# Tuning a nanobody against a bacterial nucleotidyltransferase domain

This site asks a binder to handle two kinds of chemistry at once. Aromatic and aliphatic side chains, which favor burial, lie beside arginines and aspartates, which need water or a polar partner. Covering the first group without stranding the second takes a careful match of shape and charge.

The target is a bacterial nucleotidyltransferase domain-containing protein: MEIIEVEKVDEDLLDQIKEIIVSSINPQKIILFGSHAYGNPHKGSDIDILVVVDQLYGSRREMRIKIRRLLRKYLIAKDIIIATVEDLEEWKNVPQAFLTQIIEKGRVLYER

The starting binder is a nanobody: QVQLQESGGGSVQAGGSLKLSCAASGRTSDTHIMGWFRQAPGQDREFVATILWSGYALYADSVKGRFTISRDNAKNTGYLQMNSLKPEDTAVYYCAADDDYLGYPNGNWKYWGQGTQVTVSS

Backbone model:
């Protein structure tokens, strides 16, 4: 397996990550959040990604592990959150919820 | 499968500071999300702060700017730095953890500590 050292999170890396996730699990939406979305990254900052799906295929933990495996060739820390469209609807009116904050402040990488 | 142990509670005058710790042991892969809740006498348990494995954190409005949640993943330990404490911060503080919690301020988390008392006097 080819290992890719990541010096910085740039548009090419984000596009590669998006394409891998889209082709493998057909999500409804992918949102970048955290320091790389808000403009304050430091060395060692995780890539934080919310992946929204229409329905779960197994558990959220299993899907999170699957996506981490798809991206393991990139030597950078990753935090993957899995949510359904129903999760977004359930929490949309709760300002302090993780999902609501991520949707409001995050950067959409993909939406179908 | 995960045990959580809080420490660092105590008594302090208003304006003071305390730092709480929450040591996790057992199946620590189940602590993807850690959080703090608190309960004053006669009140419902209240969300305080939560933090993801990556360090991304959210806070209740009542503690924003005064409290900082953090975690040391190598030590499997979460922390709550509480500054500018007020008498209304007096409560039992509970550490919580989960591997699949997304934005549930209702406190329905998988793992809980026993709680540690924080008392803030005027």

Every structure and outcome here is a computational prediction, not a laboratory measurement. Each step edits the incumbent, the best design so far, and is judged against it. Numbering is sequential along each chain, without an antibody scheme. Target residues are marked as such; all others are the binder's.

## Step 1: Y56->K, Y104->E, P105->E

In CDR2, Y56 rests against target F33, G34, Y38 and F98. In CDR3, Y104 and P105 lean on target W91. When it comes to these three edits, predicted binding gets worse. The variant has no reliable pose, plausibly because charges replace rings that cover aromatic surface.

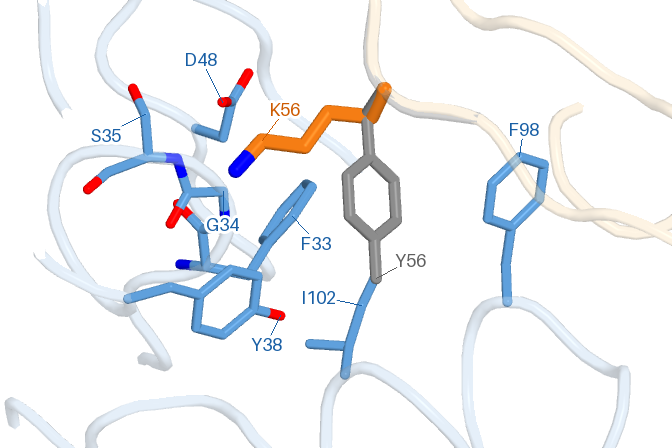
Y56->K, overlaid on the earlier pose near target F33, Y38 and F98, with the old side chain gray, the new one orange and target residues blue. Here and below, any dashes link polar atoms that lie close in one sampled model; the text follows the consensus of the predictions, so the two can differ.

## Step 2: S29->N, L52->K, L102->I

S29 in CDR1 grazes target R61. L52 in CDR2 sits against target F33, I81 and F98, and L102 in CDR3 against target R60 and L99. Following these edits, the nanobody is predicted to bind more weakly. Its placement becomes uncertain. Lysine in a hydrophobic setting is a likely liability, though it is not tested alone.

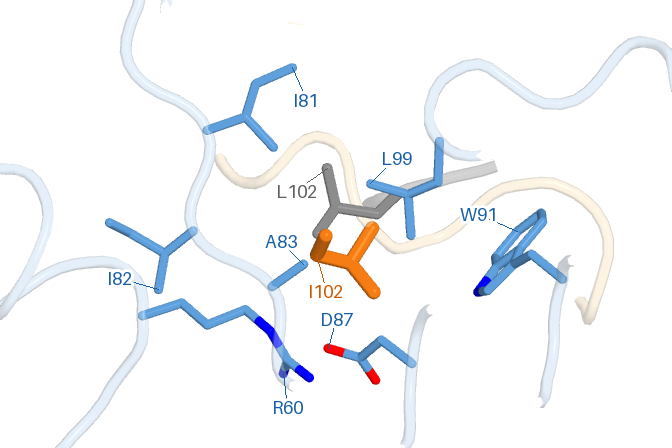
L102->I near target R60, W91 and L99.

## Step 3: S54->W, G103->Y

S54 in CDR2 touches target D46 and hydrogen-bonds to target D48 and D79, while G103 in CDR3 only brushes target W91. In this variant, the modelled hold on the target is weaker. No dependable pose emerges; either large ring might crowd a spot that held a small residue.

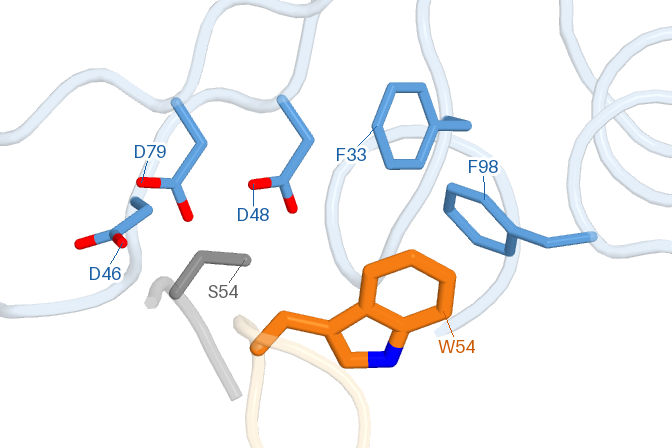
S54->W near target D46, D48 and D79.

## Step 4: D100->W, P105->I

D100 in CDR3 forms a salt bridge with target R60, and P105 lies against target W91. Introducing this pair sharply lowers predicted affinity. The complex is too uncertain to read, but losing the charge pair and reshaping the loop could both contribute.

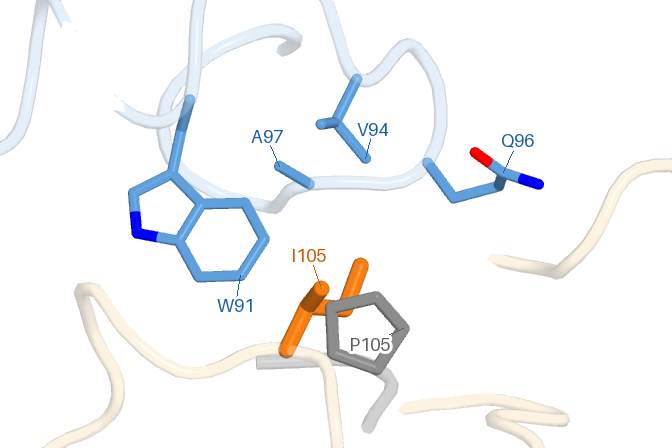
P105->I near target W91 and V94.

## Step 5: L52->E, L102->W, G103->W

L52 meets target F33, I81 and F98, L102 meets target R60 and L99, and G103 skims target W91. Against the incumbent, this trio likely loses on predicted binding. The binder finds no settled position. Burying a charge at position 52 may be costly, as may fitting adjacent tryptophans into CDR3.

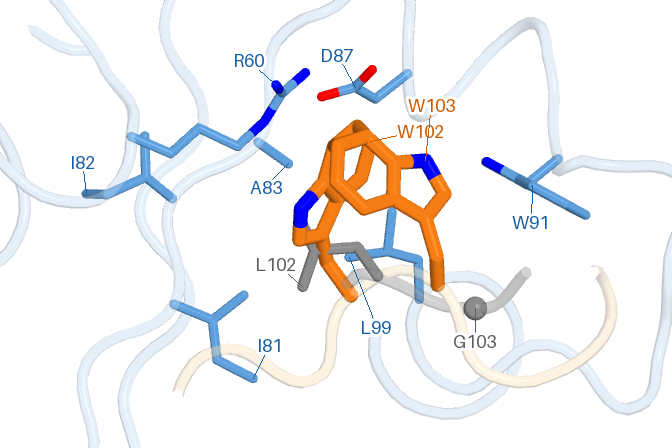
L102->W and G103->W near target R60, D87 and W91.

## Step 6: L58->F, D100->Y, L102->E

L58 in CDR2 contacts target F98 and Q101, D100 pairs with target R60, and L102 touches target R60 and L99. With these edits, computed binding gets worse, and the pose is unresolved. Moving the acid from position 100 to 102 may trade a salt bridge for a charge beside nonpolar surface.

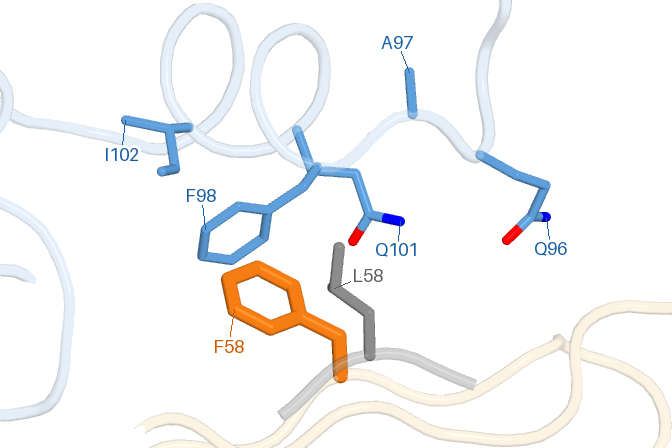
L58->F near target F98 and Q101.

## Step 7: H32->L, W53->R, S54->A

H32 in CDR1 hydrogen-bonds to target D79, which W53 in CDR2 grazes. S54 touches target D46 and hydrogen-bonds to target D48 and D79. Following these edits, the nanobody is predicted to bind more strongly, and all three carry forward.

L32 has no stable contact, while R53 and A54 only brush the target's aspartates. Y56 exchanges target G34 for target Q101, and L58 gains target A97. Arginine may suit the acidic patch, but these contacts do not clearly explain the gain.

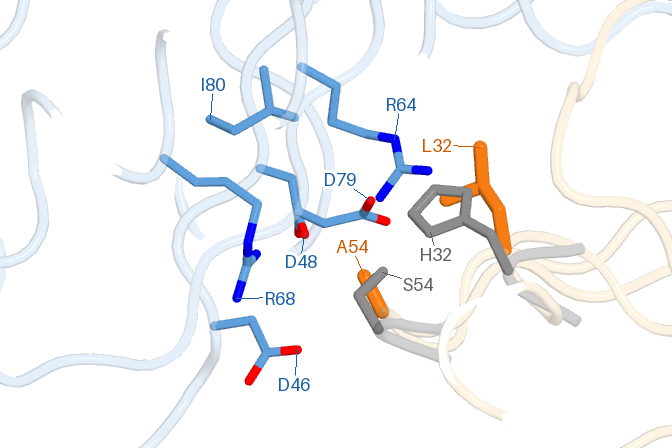
S54->A and H32->L near target D46, D48, R64 and D79.

## Step 8: A54->T, L102->T

A54 lightly touches target D48 and D79, and L102 now lies against target R60 and D87. In the double threonine variant, the predicted hold is much weaker. No trustworthy pose remains. Branching may crowd position 54, while position 102 loses nonpolar bulk.

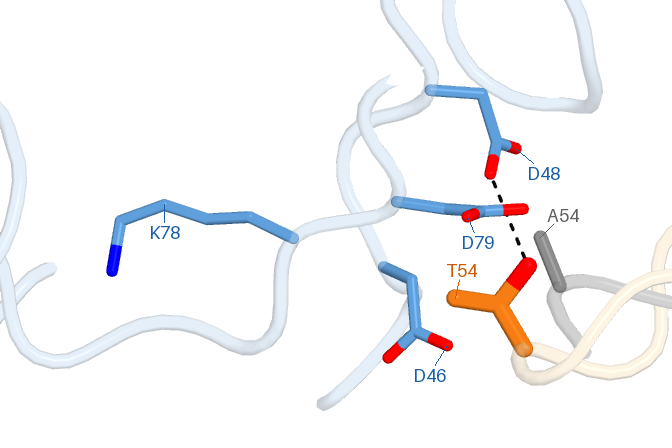
A54->T near target D46, D48 and D79.

## Step 9: L58->N

L58 covers target Q96, A97 and F98. Introducing asparagine lowers predicted affinity. N58 keeps target F98 and hydrogen-bonds to target Q101 and the backbone of target Q96, while D100 gains packing against target R60. However, L52 loses target I81, and Y101 in CDR3 loses its hydrogen bond to the backbone of target I82. In this setting, the losses seem to outweigh the new bonds.

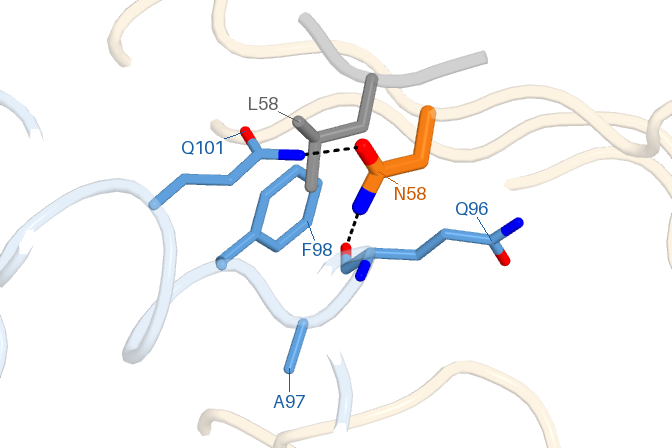
L58->N near target Q96, F98 and Q101.

## Step 10: Y104->V, P105->A

Y104 now hydrogen-bonds to the backbone of target Q96, and P105 skims target W91. Against the incumbent, the pair likely loses on modelled binding. The pose is uncertain, but valine can supply neither tyrosine's ring nor its hydroxyl, which may matter here.

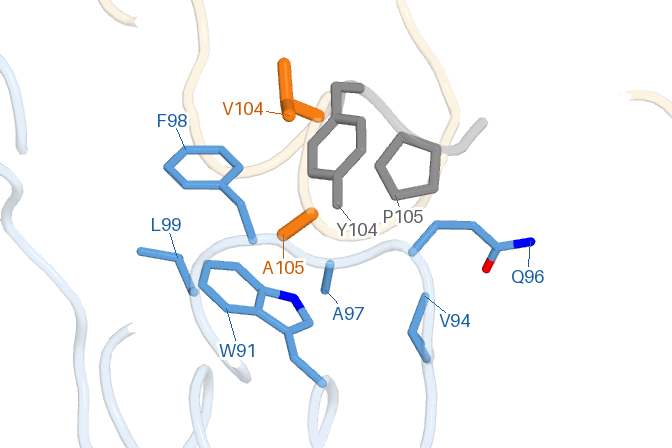
Y104->V and P105->A near target W91, Q96 and F98.

## Step 11: L52->I, G103->H

L52 rests on target I81 and F98, while G103 has no lasting contact. When it comes to these edits, predicted binding gets better, and both join the incumbent.

I52 keeps only target F98, and H103 makes no regular contact. Elsewhere, L32 reaches target R64, and Y56 regains target G34 with a hydrogen bond to its backbone. L58, Y101 and L102 lose target A97, F98 and R60, respectively. The benefit may come from the loops reseating, with neither edit separately creditable.

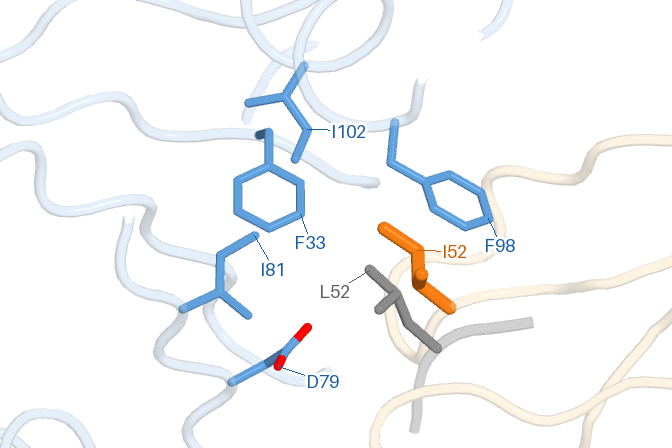
L52->I near target F33, I81 and F98.

## Step 12: L58->F, D99->Q, L102->I

L58 touches target Q96 and F98, D99 in CDR3 forms a salt bridge with target R61, and L102 nestles against target D87, W91 and L99. Following these edits, predicted binding is far weaker, with no credible pose. Lost charge or altered shape could be responsible; phenylalanine at 58 and isoleucine at 102 each appeared in an earlier losing combination.

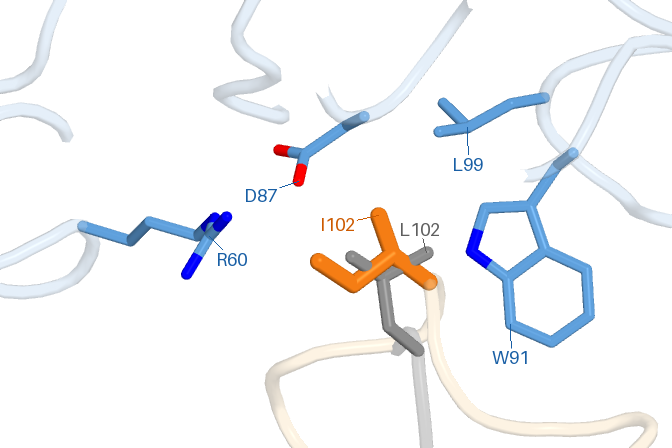
L102->I near target D87, W91 and L99.

## Step 13: S29->D

S29 just reaches target R64. In the S29->D variant, the computed hold is essentially unchanged, so the incumbent keeps serine. D29 also only grazes that arginine, suggesting that an opposite charge adds little without the geometry for a salt bridge.

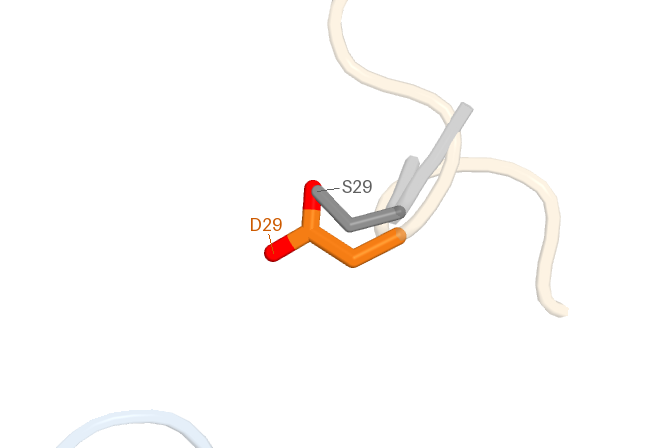
S29->D, with no target residue near enough to be drawn.

## Step 14: L58->N, Y101->W

L58 lies against target Q96 and F98. Y101 contacts target I81 and L99 and hydrogen-bonds to the backbone of target I82. Introducing both edits raises predicted affinity, and both are kept.

N58 hydrogen-bonds to the backbone of target Q96 and retains target F98. W101 fits against target I81, F98 and I102, and L102 regains target R60. The larger ring plausibly fills this hydrophobic hollow better. L58->N lost alone, which points toward tryptophan, but the incumbent has changed since, so the credit remains uncertain.

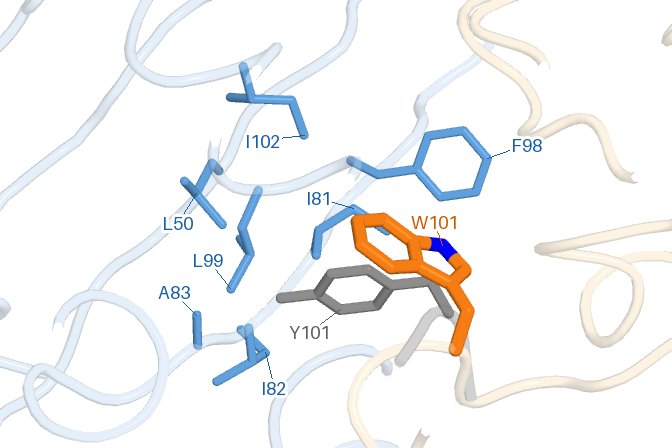
Y101->W near target I81, F98, L99 and I102.

## Step 15: P105->K

P105 by now has no persistent target contact. Against the incumbent, P105->K likely wins on predicted binding, and it carries forward.

The lysine makes no stable contact either. Instead, W101 gains target L50 and A83 and Y104 gains target A97, while D99 loses its salt bridge to target R61 and L102 leaves target R60. The effect appears indirect, perhaps a shift in CDR3 that seats its rings better. Other replacements here lost in combinations, so removing proline may not suffice.

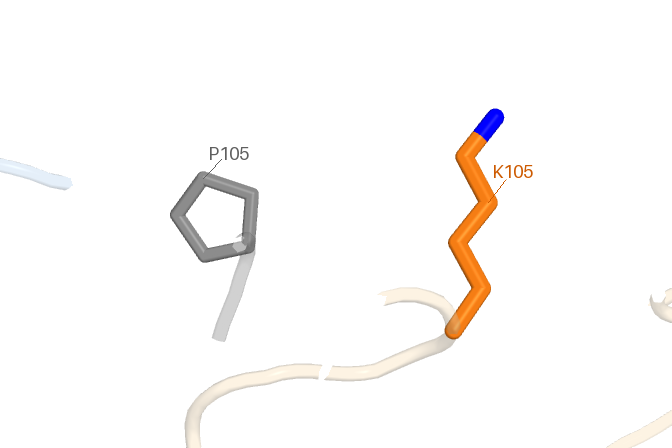
P105->K, with the old binder overlaid on the new pose and no target residue near enough to be drawn.

## Step 16: Y104->L

Y104 now spreads across target W91, V94, Q96, A97 and F98. With leucine in its place, predicted binding gets much worse. L104 holds no steady contact, and W101 loses target L50, A83 and L99. New salt bridges from D99 to target R64 and from D100 to target R60 do not compensate. The broad ring probably both covers this patch and helps position W101.

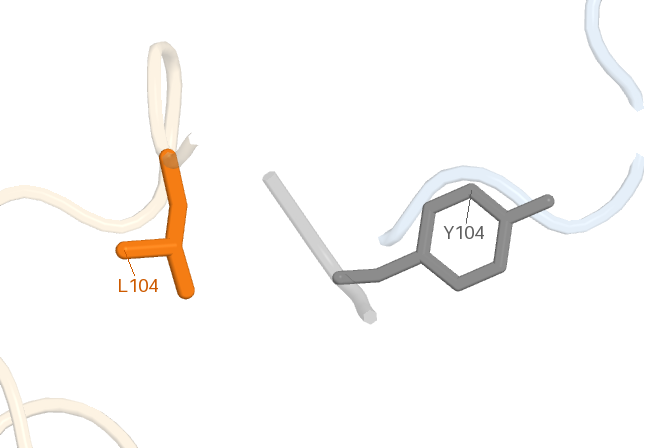
Y104->L, with the old binder overlaid on the new pose and no target residue near enough to be drawn.

## Step 17: S29->F, A54->G, A57->S

S29 hydrogen-bonds through its backbone to target R64. A54 now fits against target F33 and D48, and A57 in CDR2 brushes target F98 and Q101. Following these edits, the nanobody is predicted to bind far more weakly and cannot be placed reliably. Glycine may leave a gap or loosen CDR2, though the other edits could share the blame.

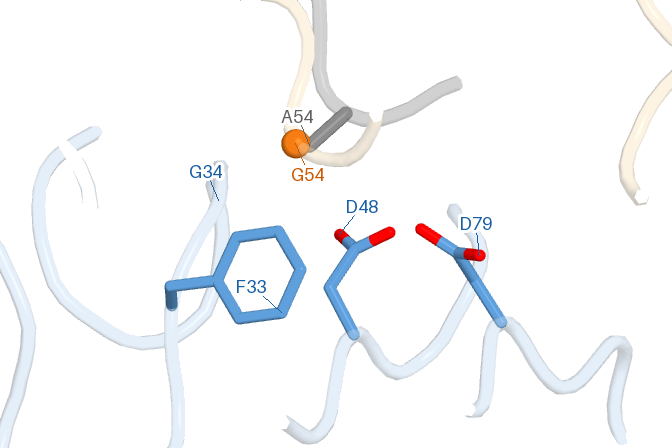
A54->G, overlaid on the earlier pose near target F33, D48 and D79.

## Step 18: R27->Y, Y56->D

R27 in CDR1 sits near the like charge of target R61. Y56 contacts target F33, G34, F98, Q101, I102 and K105, hydrogen-bonding to the glycine's backbone. In this variant, the modelled hold is much weaker.

Y27 makes no lasting contact. D56 touches only target Y38 and F98, hydrogen-bonding to the former, and W101 loses target L50. Any relief from repulsion is probably outweighed by the lost packing.

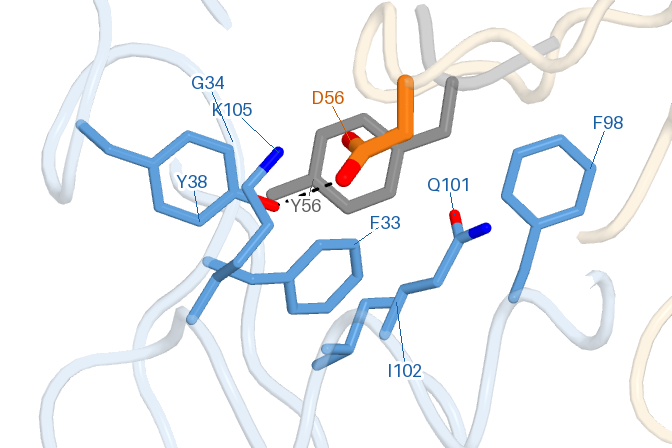
Y56->D near target F33, G34, Y38 and F98.

## Step 19: Y56->W, H103->W

Y56 spans the surface from target F33 and G34 to target K105, and H103 now rests on target W91. Introducing both tryptophans greatly lowers predicted affinity.

W56 keeps much of the packing and adds target Y38, but loses target F33, G34 and the backbone hydrogen bond. W103 touches target E90 and W91, while A54 loses target D48 and W101 loses target L50 and A83. Extra bulk at either position may unseat the loops.

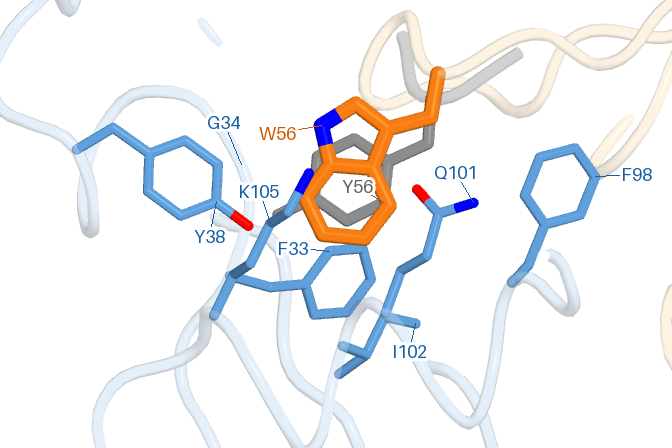
Y56->W near target F33, G34, Y38 and F98.

## The resulting design

The best design is the incumbent from step 15, carrying H32->L, L52->I, W53->R, S54->A, L58->N, Y101->W, G103->H and P105->K. It has a confidently modelled interface and is predicted to bind far better than the start.

Its sequence is: QVQLQESGGGSVQAGGSLKLSCAASGRTSDTLIMGWFRQAPGQDREFVATIIRAGYANYADSVKGRFTISRDNAKNTGYLQMNSLKPEDTAVYYCAADDDWLHYKNGNWKYWGQGTQVTVSS

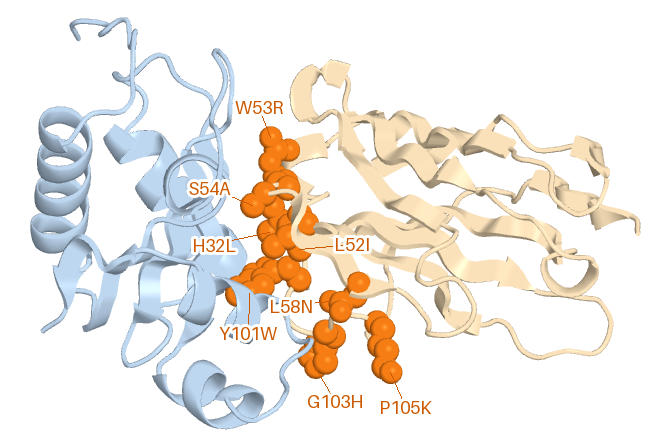
The whole final complex, with the target pale blue, the binder pale orange and side chains that differ from the start as orange spheres.

## What this target wants

The predictions favor closely fitted rings around target F98. Y104 covers the patch by target W91 and has the clearest support from a single edit. W101 fills the hollow by target L50, I81 and A83, while Y56 combines broad packing with a hydrogen bond to the backbone of target G34.

Around these, the favored design has nonpolar I52 and L102, small A54, and H103 against target W91. N58 offers a hydrogen bond whose value seems to depend on context, and lysine at 105 appears to help indirectly. At the rim, R53 pairs with target D46, and D30 with target R61 and R64.

The predictions disfavor leucine at 104 and, less certainly because the edits came in groups, charges at 52, any replacement tried at 56 or 102, and glycine or bulkier residues at 54. Extra hydrogen bonds and salt bridges are not expected to repay disrupted packing in the core.